# Minibinder mutations against a Sporosarcina DUF5776 domain-containing protein

The target is a DUF5776 domain-containing protein from Sporosarcina.

Target sequence: MDYKLNAASKKNKGINYNNYYIENPTRVKTLVPINIYKTTDFIPKYVKEEVPLDTYFDVNDVEFSFDGYPRLKIKKGYCSANKIFVQQVSEESREESYDGTRLRK

Starting binder sequence: SEKTRLLQAVARFMKKYREGPDGIIEKLQNEIDKLEKKGMSIEDILINGIIKYMKKKKGKPDEKLLKKLKEILEKEVQ

All structures and binding effects described here are predicted by computation, and none has been measured.

## Leu7Ala/Glu26Lys

In the starting binder, which is the first reference, Leu7 on helix 1 rests against target Ile84. Glu26 on helix 2 lies against target Tyr20 and Tyr69 and forms a salt bridge with target Arg71.

The mutant is a far poorer predicted binder and cannot be placed reliably on the target. Alanine probably leaves Ile84 less covered, while lysine brings a positive charge toward Arg71. Either could account for the loss.

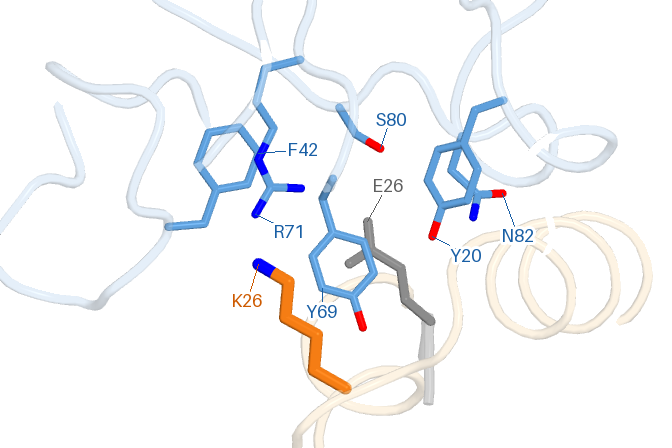
Glu26Lys overlaid on the reference pose near target Tyr20, Tyr69 and Arg71, with the old side chain gray, the new one orange and target residues blue. Only one of the repeated predictions is pictured each time, with dashes for its possible hydrogen bonds; the text counts only contacts that most of the models share.

## Gln8Leu/Glu26Asp

Binder Gln8 touches target Val32 and hydrogen bonds to the backbone of target Ile84. Glu26 pairs with target Arg71.

Predicted binding is about the same, so the reference stays. The binder shifts: Leu8 meets target Ile84 and Phe85, while Asp26 keeps the salt bridge and hydrogen bonds to target Tyr20 and Asn82. Binder Arg12 and Asn30 lose their contacts with target Val32 and Gly14, respectively. Gains and losses may cancel, and a shorter acid evidently can reach Arg71.

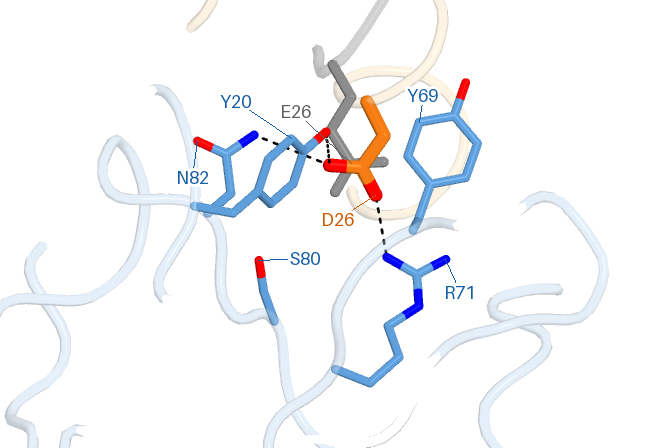
Glu26Asp with target Tyr20, Tyr69, Arg71 and Asn82.

## Thr4Ile/Asp22Glu

Thr4, on binder helix 1, contacts target Ile84. Asp22, on helix 2, only grazes target Asn35, Tyr37 and Phe85.

This mutant is a far better predicted binder and becomes the reference. Ile4 offers target Ile84 a more hydrophobic partner. Glu22 hydrogen bonds to target Tyr37 and the Asn35 backbone, and lies against Tyr37, Phe42 and Phe85. Binder Ala11 and Pro21 now meet target Phe85, and Ile25 meets target Ile84, although hydrogen bonds to target Gly14 and Asn19 disappear. Closer packing around Ile84 and Phe85 may explain the gain, which cannot be assigned to either mutation alone.

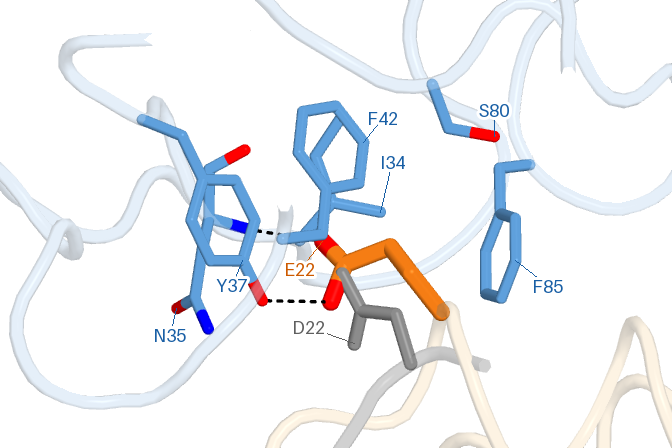
Asp22Glu with target Asn35, Tyr37, Phe42 and Phe85.

## Leu7Thr/Glu22Asn

Binder Leu7 covers target Ile84, and Glu22 hydrogen bonds to target Asn35 and Tyr37.

The result is a much poorer predicted binder with no dependable placement. Threonine is smaller and more polar than leucine, and asparagine lacks the reach and charge of glutamate, so both sites may be weakened.

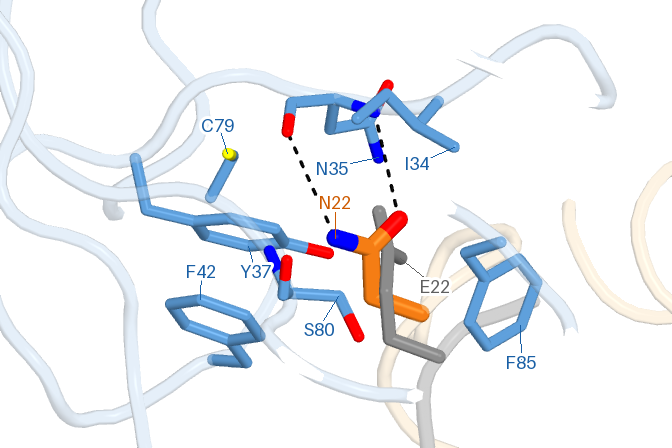
Glu22Asn with target Asn35, Tyr37, Phe42 and Phe85.

## Glu22Asp/Gln29Asn

Both mutations shorten a side chain on binder helix 2. Glu22 reaches target Asn35 and Tyr37, while Gln29 touches target Asn19 and hydrogen bonds to Asn82.

The mutant is a far poorer predicted binder, and its position on the target is uncertain. The starting design docks with Asp22, so suspicion falls on Asn29 falling short of target Asn82, or on the combination.

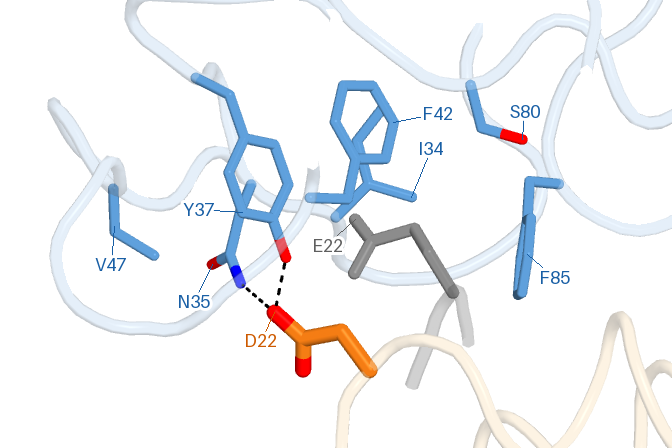
Glu22Asp with target Asn35, Tyr37, Phe42 and Phe85.

## Lys15Leu/Asn30Leu

Lys15, on binder helix 1, lies along target Pro33 and Ile34, hydrogen bonds to Asn35 and forms a salt bridge with Glu50. Asn30, on helix 2, only brushes target Gly14, Ile15, Asn16 and Tyr69.

A better predicted binder results, and both mutations are carried forward. Leu15 contacts target Pro33 and Glu50, and Leu30 settles against target Gly14. The polar bonds of Lys15 are gone, as is the hydrogen bond from binder Asp33 to target Asn16. Exposed polar bonds compete with water, so nonpolar cover may be worth more at these sites.

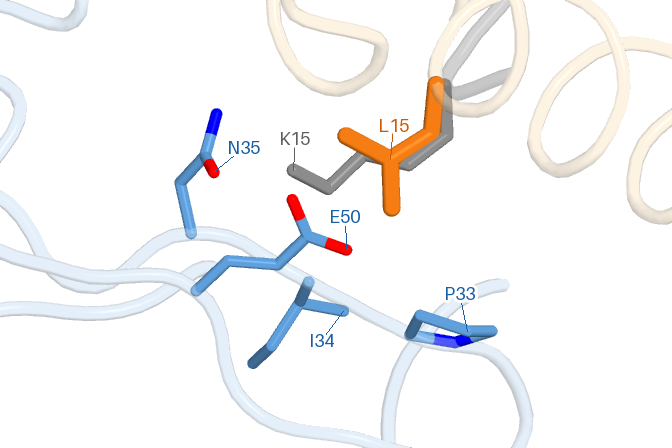
Lys15Leu with target Pro33, Ile34, Asn35 and Glu50.

## Gln8Arg/Leu30Asp

Binder Gln8 contacts target Val32 and the Ile84 backbone, and Leu30 sits against target Gly14.

The pair makes a far poorer predicted binder. Arg8 preserves the glutamine's contacts and adds target Leu31, while Asp30 trades Gly14 for a hydrogen bond to target Tyr69. Binder Glu22 also gains contact with target Asn35. These contacts do not explain so large a drop, though partly burying new charges may be costly.

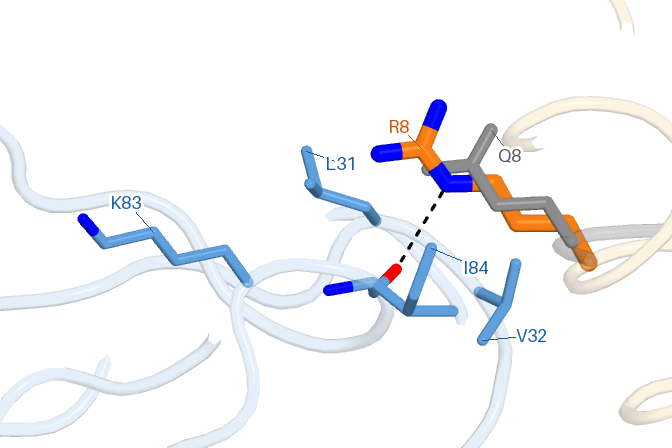
Gln8Arg with target Leu31, Val32 and Ile84.

## Glu22Asn/Glu26Leu

Binder Glu22 hydrogen bonds to target Asn35 and Tyr37. Glu26 touches target Tyr69 and pairs with Arg71.

With both acids removed, the mutant is a much poorer predicted binder and finds no convincing bound position. Leucine cannot form the salt bridge, and asparagine may be a weaker partner for target Tyr37.

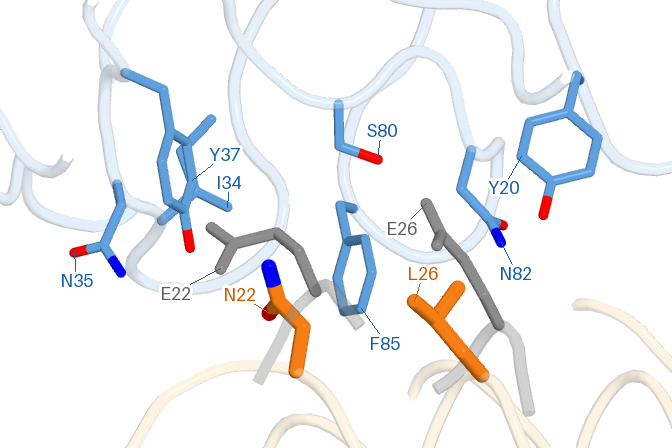
Glu22Asn/Glu26Leu with target Tyr20, Asn35, Tyr37 and Phe85.

## Gln8Asn/Arg18Leu

Binder Gln8 hydrogen bonds to the target Ile84 backbone. Arg18, in the loop between helices 1 and 2, has no consistent target contact.

This is a far poorer predicted binder, without a trustworthy docking position. Leu8 was tolerated without that hydrogen bond, so its loss is an incomplete explanation. Asparagine may supply neither the bond nor leucine's packing, or Leu18 may disturb the loop.

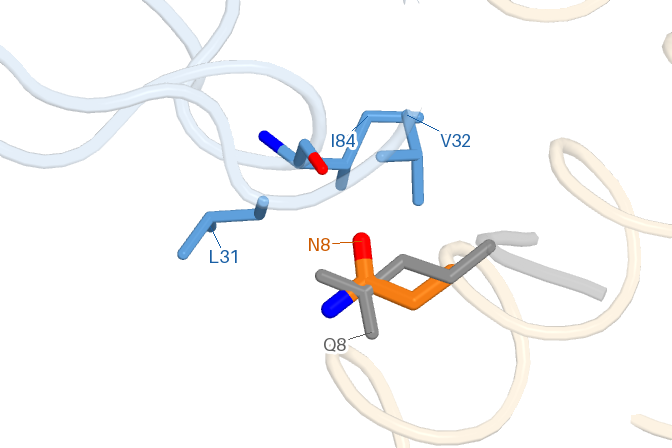
Gln8Asn with target Leu31, Val32 and Ile84.

## Leu7Lys/Gln8Thr

These neighbors on binder helix 1 both meet target Ile84, Leu7 through packing and Gln8 through a hydrogen bond to its backbone.

The mutant proves a far poorer predicted binder and cannot be docked with confidence. Lysine puts a charge beside a hydrophobic side chain, and threonine is short and less suited to a helix. Either may loosen the hold on Ile84.

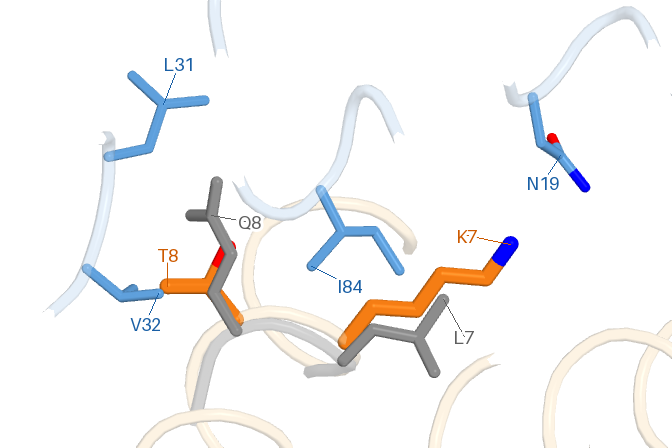
Leu7Lys/Gln8Thr with target Asn19, Leu31, Val32 and Ile84.

## Arg12Tyr/Glu22Asp

Arg12, on binder helix 1, leans on target Val32. Glu22 sits among target Tyr37, Phe42 and Phe85.

Together the mutations give a much poorer predicted binder whose placement is unresolved. A rigid ring may fit poorly where arginine's flexible chain lay. Asp22 may contribute, although it permits docking in the starting design.

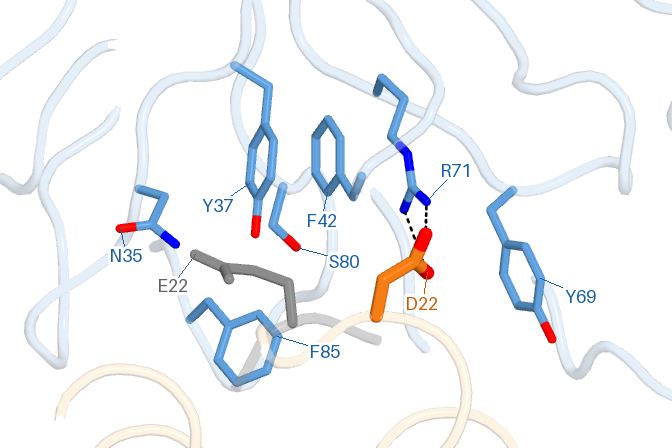
Glu22Asp with target Asn35, Tyr37, Phe42 and Phe85.

## Leu15Glu/Glu26Trp

Binder Leu15 touches target Pro33 and Glu50, and Glu26 pairs with target Arg71.

The mutant is a far poorer predicted binder, and no reliable complex emerges. Glu15 would place like charges together at target Glu50, while Trp26 replaces the salt bridge with a bulky ring. Both are plausible causes.

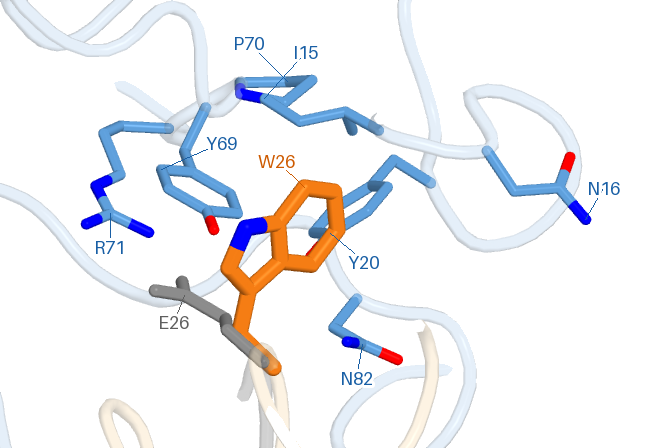
Glu26Trp overlaid on the reference pose near target Tyr20, Tyr69 and Arg71.

## Ala11Gly/Glu22Lys

Binder Ala11 and Glu22 both contact target Phe85, and Glu22 also hydrogen bonds to target Asn35 and Tyr37.

Here the outcome is a far poorer predicted binder with no settled position. Glycine removes the methyl group facing Phe85 and may destabilize helix 1. Lysine cannot accept hydrogen bonds as a carboxylate does.

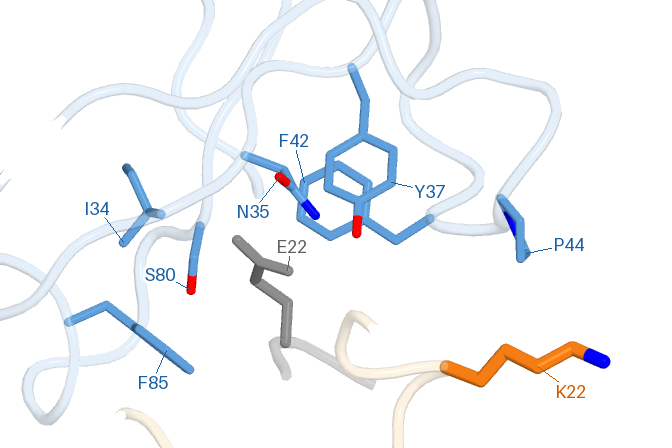
Glu22Lys overlaid on the reference pose near target Asn35, Tyr37, Phe42 and Phe85.

## Leu15Met/Gly20Ile

Binder Leu15 rests on target Pro33 and Glu50. Gly20, in the binder's loop, makes only glancing contact with target Asn35 and Tyr37.

The mutant is a better predicted binder and takes over as the reference. Met15 extends across target Pro33, Ile34, Asn35 and Glu50, while Ile20 fits against target Tyr37 and Pro44. Binder Arg18 also gains a salt bridge with target Glu50. Methionine's flexible reach and the new hydrophobic side chain in the loop may both help.

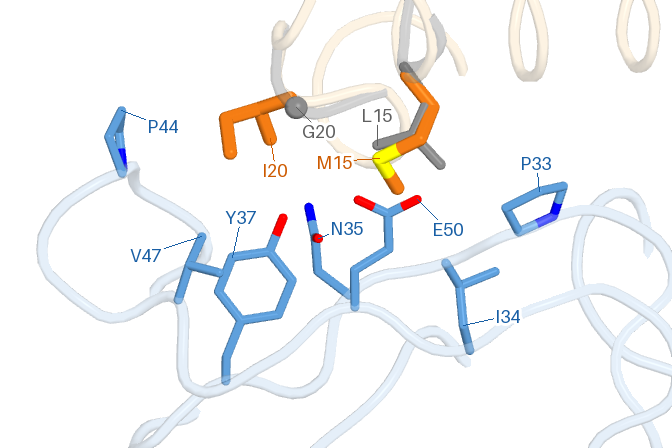
Leu15Met/Gly20Ile with target Pro33, Ile34, Asn35, Tyr37, Pro44 and Glu50.

## Arg12Lys/Glu26Lys

Binder Arg12 contacts target Val32, and Glu26 forms the salt bridge with target Arg71.

This mutant is a much poorer predicted binder and cannot be positioned reliably. Arg12Lys keeps its charge, so the charge reversal facing Arg71 is the likelier cause, though it is not tested alone.

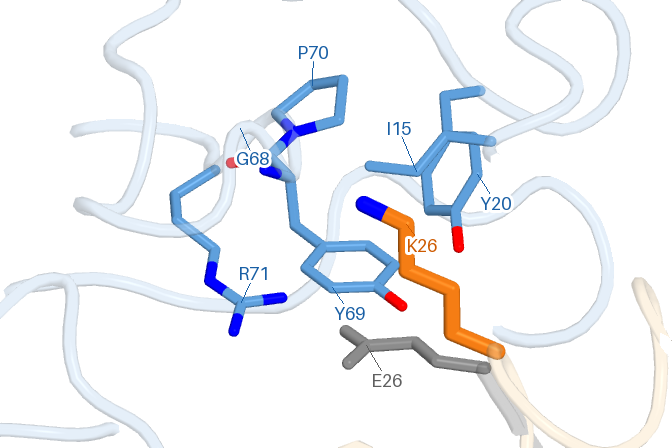
Glu26Lys overlaid on the reference pose near target Tyr20, Tyr69 and Arg71.

## Ile25Tyr/Glu26Ile

On binder helix 2, Ile25 nestles against target Ile84 and Phe85, while Glu26 meets target Tyr69 and Arg71.

A far poorer predicted binder results, with its bound position in doubt. Tyrosine may be too large for the space beside Ile84 and Phe85, and isoleucine leaves Arg71 without its acidic partner.

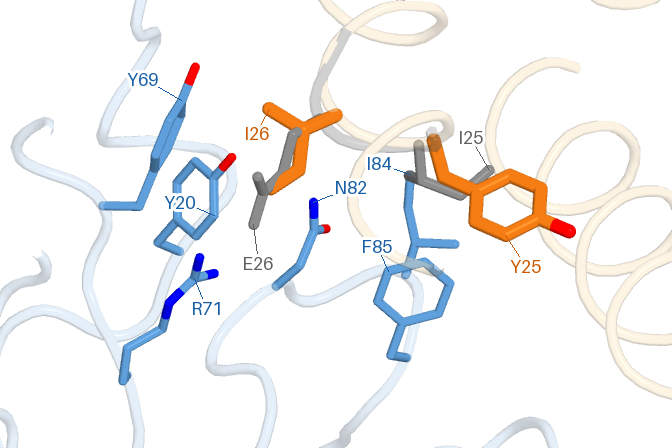
Ile25Tyr/Glu26Ile with target Tyr69, Arg71, Ile84 and Phe85.

## Arg12Ile/Gln29Trp

Binder Arg12 lies against target Val32. Gln29 touches target Asn19 and hydrogen bonds to Asn82.

The mutant is a far poorer predicted binder. Ile12 keeps the Val32 contact, and Trp29 spreads over target Asn19, Asn82 and Ile84 without the hydrogen bond. Binder Glu26 gains a hydrogen bond to target Tyr20, but Glu22 loses its bond to the target Asn35 backbone. The large ring may cover polar groups without satisfying them, although Ile12 could share the blame.

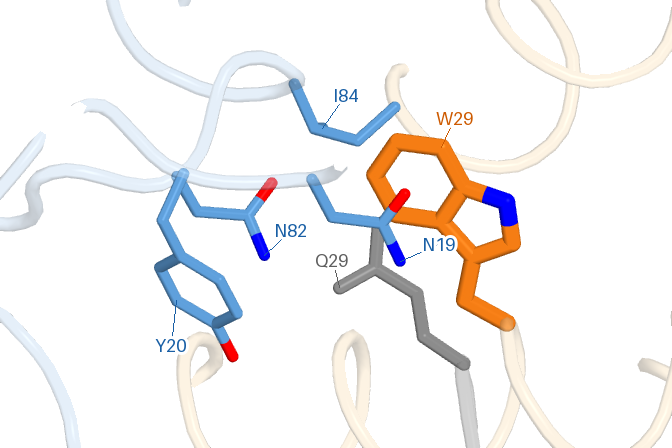
Gln29Trp with target Asn19, Tyr20, Asn82 and Ile84.

## Ile20Val/Leu30Ile

Binder Ile20 contacts target Tyr37 and Pro44, and Leu30 contacts target Gly14.

The mutant is neither a better nor a poorer predicted binder to any clear degree, and the reference stands. Val20 keeps Pro44 but loses Tyr37, Ile30 adds target Ile15, and binder Glu22 gains a hydrogen bond to target Asn35. Both positions seem to accept similar aliphatic side chains.

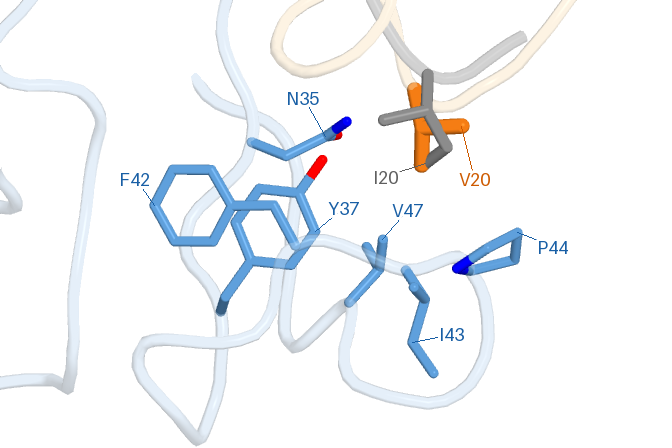
Ile20Val with target Asn35, Tyr37 and Pro44.

## Glu2Ile/Glu22Asp

Glu2, near the start of binder helix 1, has no lasting target contact. Glu22 hydrogen bonds to target Tyr37 and the Asn35 backbone, and touches Phe42 and Phe85.

This is an about equally good predicted binder, and neither mutation is kept. Ile2 stays off the target, while Asp22 holds target Tyr37 and Phe42 but gives up Asn35 and Phe85. Binder Arg18 loses its salt bridge, and Asp33 regains its hydrogen bond to target Asn16. Either acid therefore seems workable at position 22 in this background, which cautions against blaming Asp22 alone for earlier losses or crediting Glu22 alone for the earlier gain.

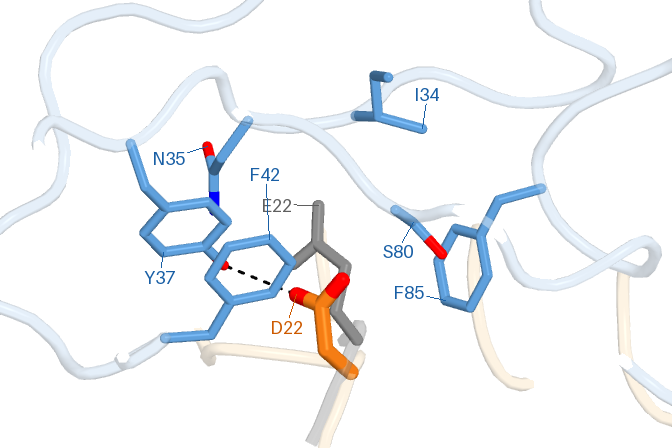
Glu22Asp with target Asn35, Tyr37, Phe42 and Phe85.

## The final design

The best design is the reference reached with Leu15Met/Gly20Ile. It differs from the start by Thr4Ile/Lys15Met/Gly20Ile/Asp22Glu/Asn30Leu and is a far better predicted binder, with a confidently modelled interface.

Final binder sequence: SEKIRLLQAVARFMMKYREIPEGIIEKLQLEIDKLEKKGMSIEDILINGIIKYMKKKKGKPDEKLLKKLKEILEKEVQ

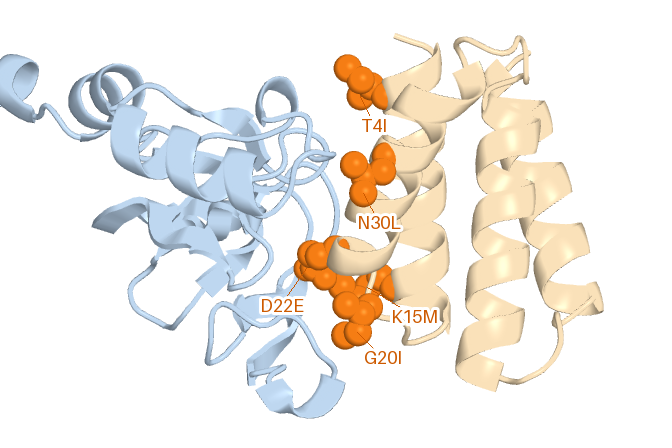
The whole final complex, with the target pale blue, the binder pale orange and side chains that differ from the start as orange spheres.

## What the target wants from a binder

The predictions favor a close hydrophobic fit around target Ile84 and Phe85, supplied by binder Ile4, Leu7, Ala11, Pro21 and Ile25. They also favor nonpolar side chains around this center: methionine at binder position 15 along target Pro33 to Asn35, isoleucine or valine at 20 beside target Pro44, and leucine or isoleucine at 30 over target Gly14.

The preferred polar contacts come from an acid at binder position 26 facing target Arg71, an acid at 22 facing target Tyr37, and Gln29 reaching target Asn82. Glutamate and aspartate can each serve at the acidic positions. Beside target Val32, the predictions favor keeping binder Gln8 and Arg12, although leucine is tolerated at 8 alongside Asp26.

Because mutations come in pairs, the individual warnings are inferences. The predictions argue against removing either acid, putting small or polar residues at binder position 7, placing glycine at 11, introducing acids at 15 or 30, shortening Gln29, and fitting large aromatic rings at 12, 25, 26 or 29.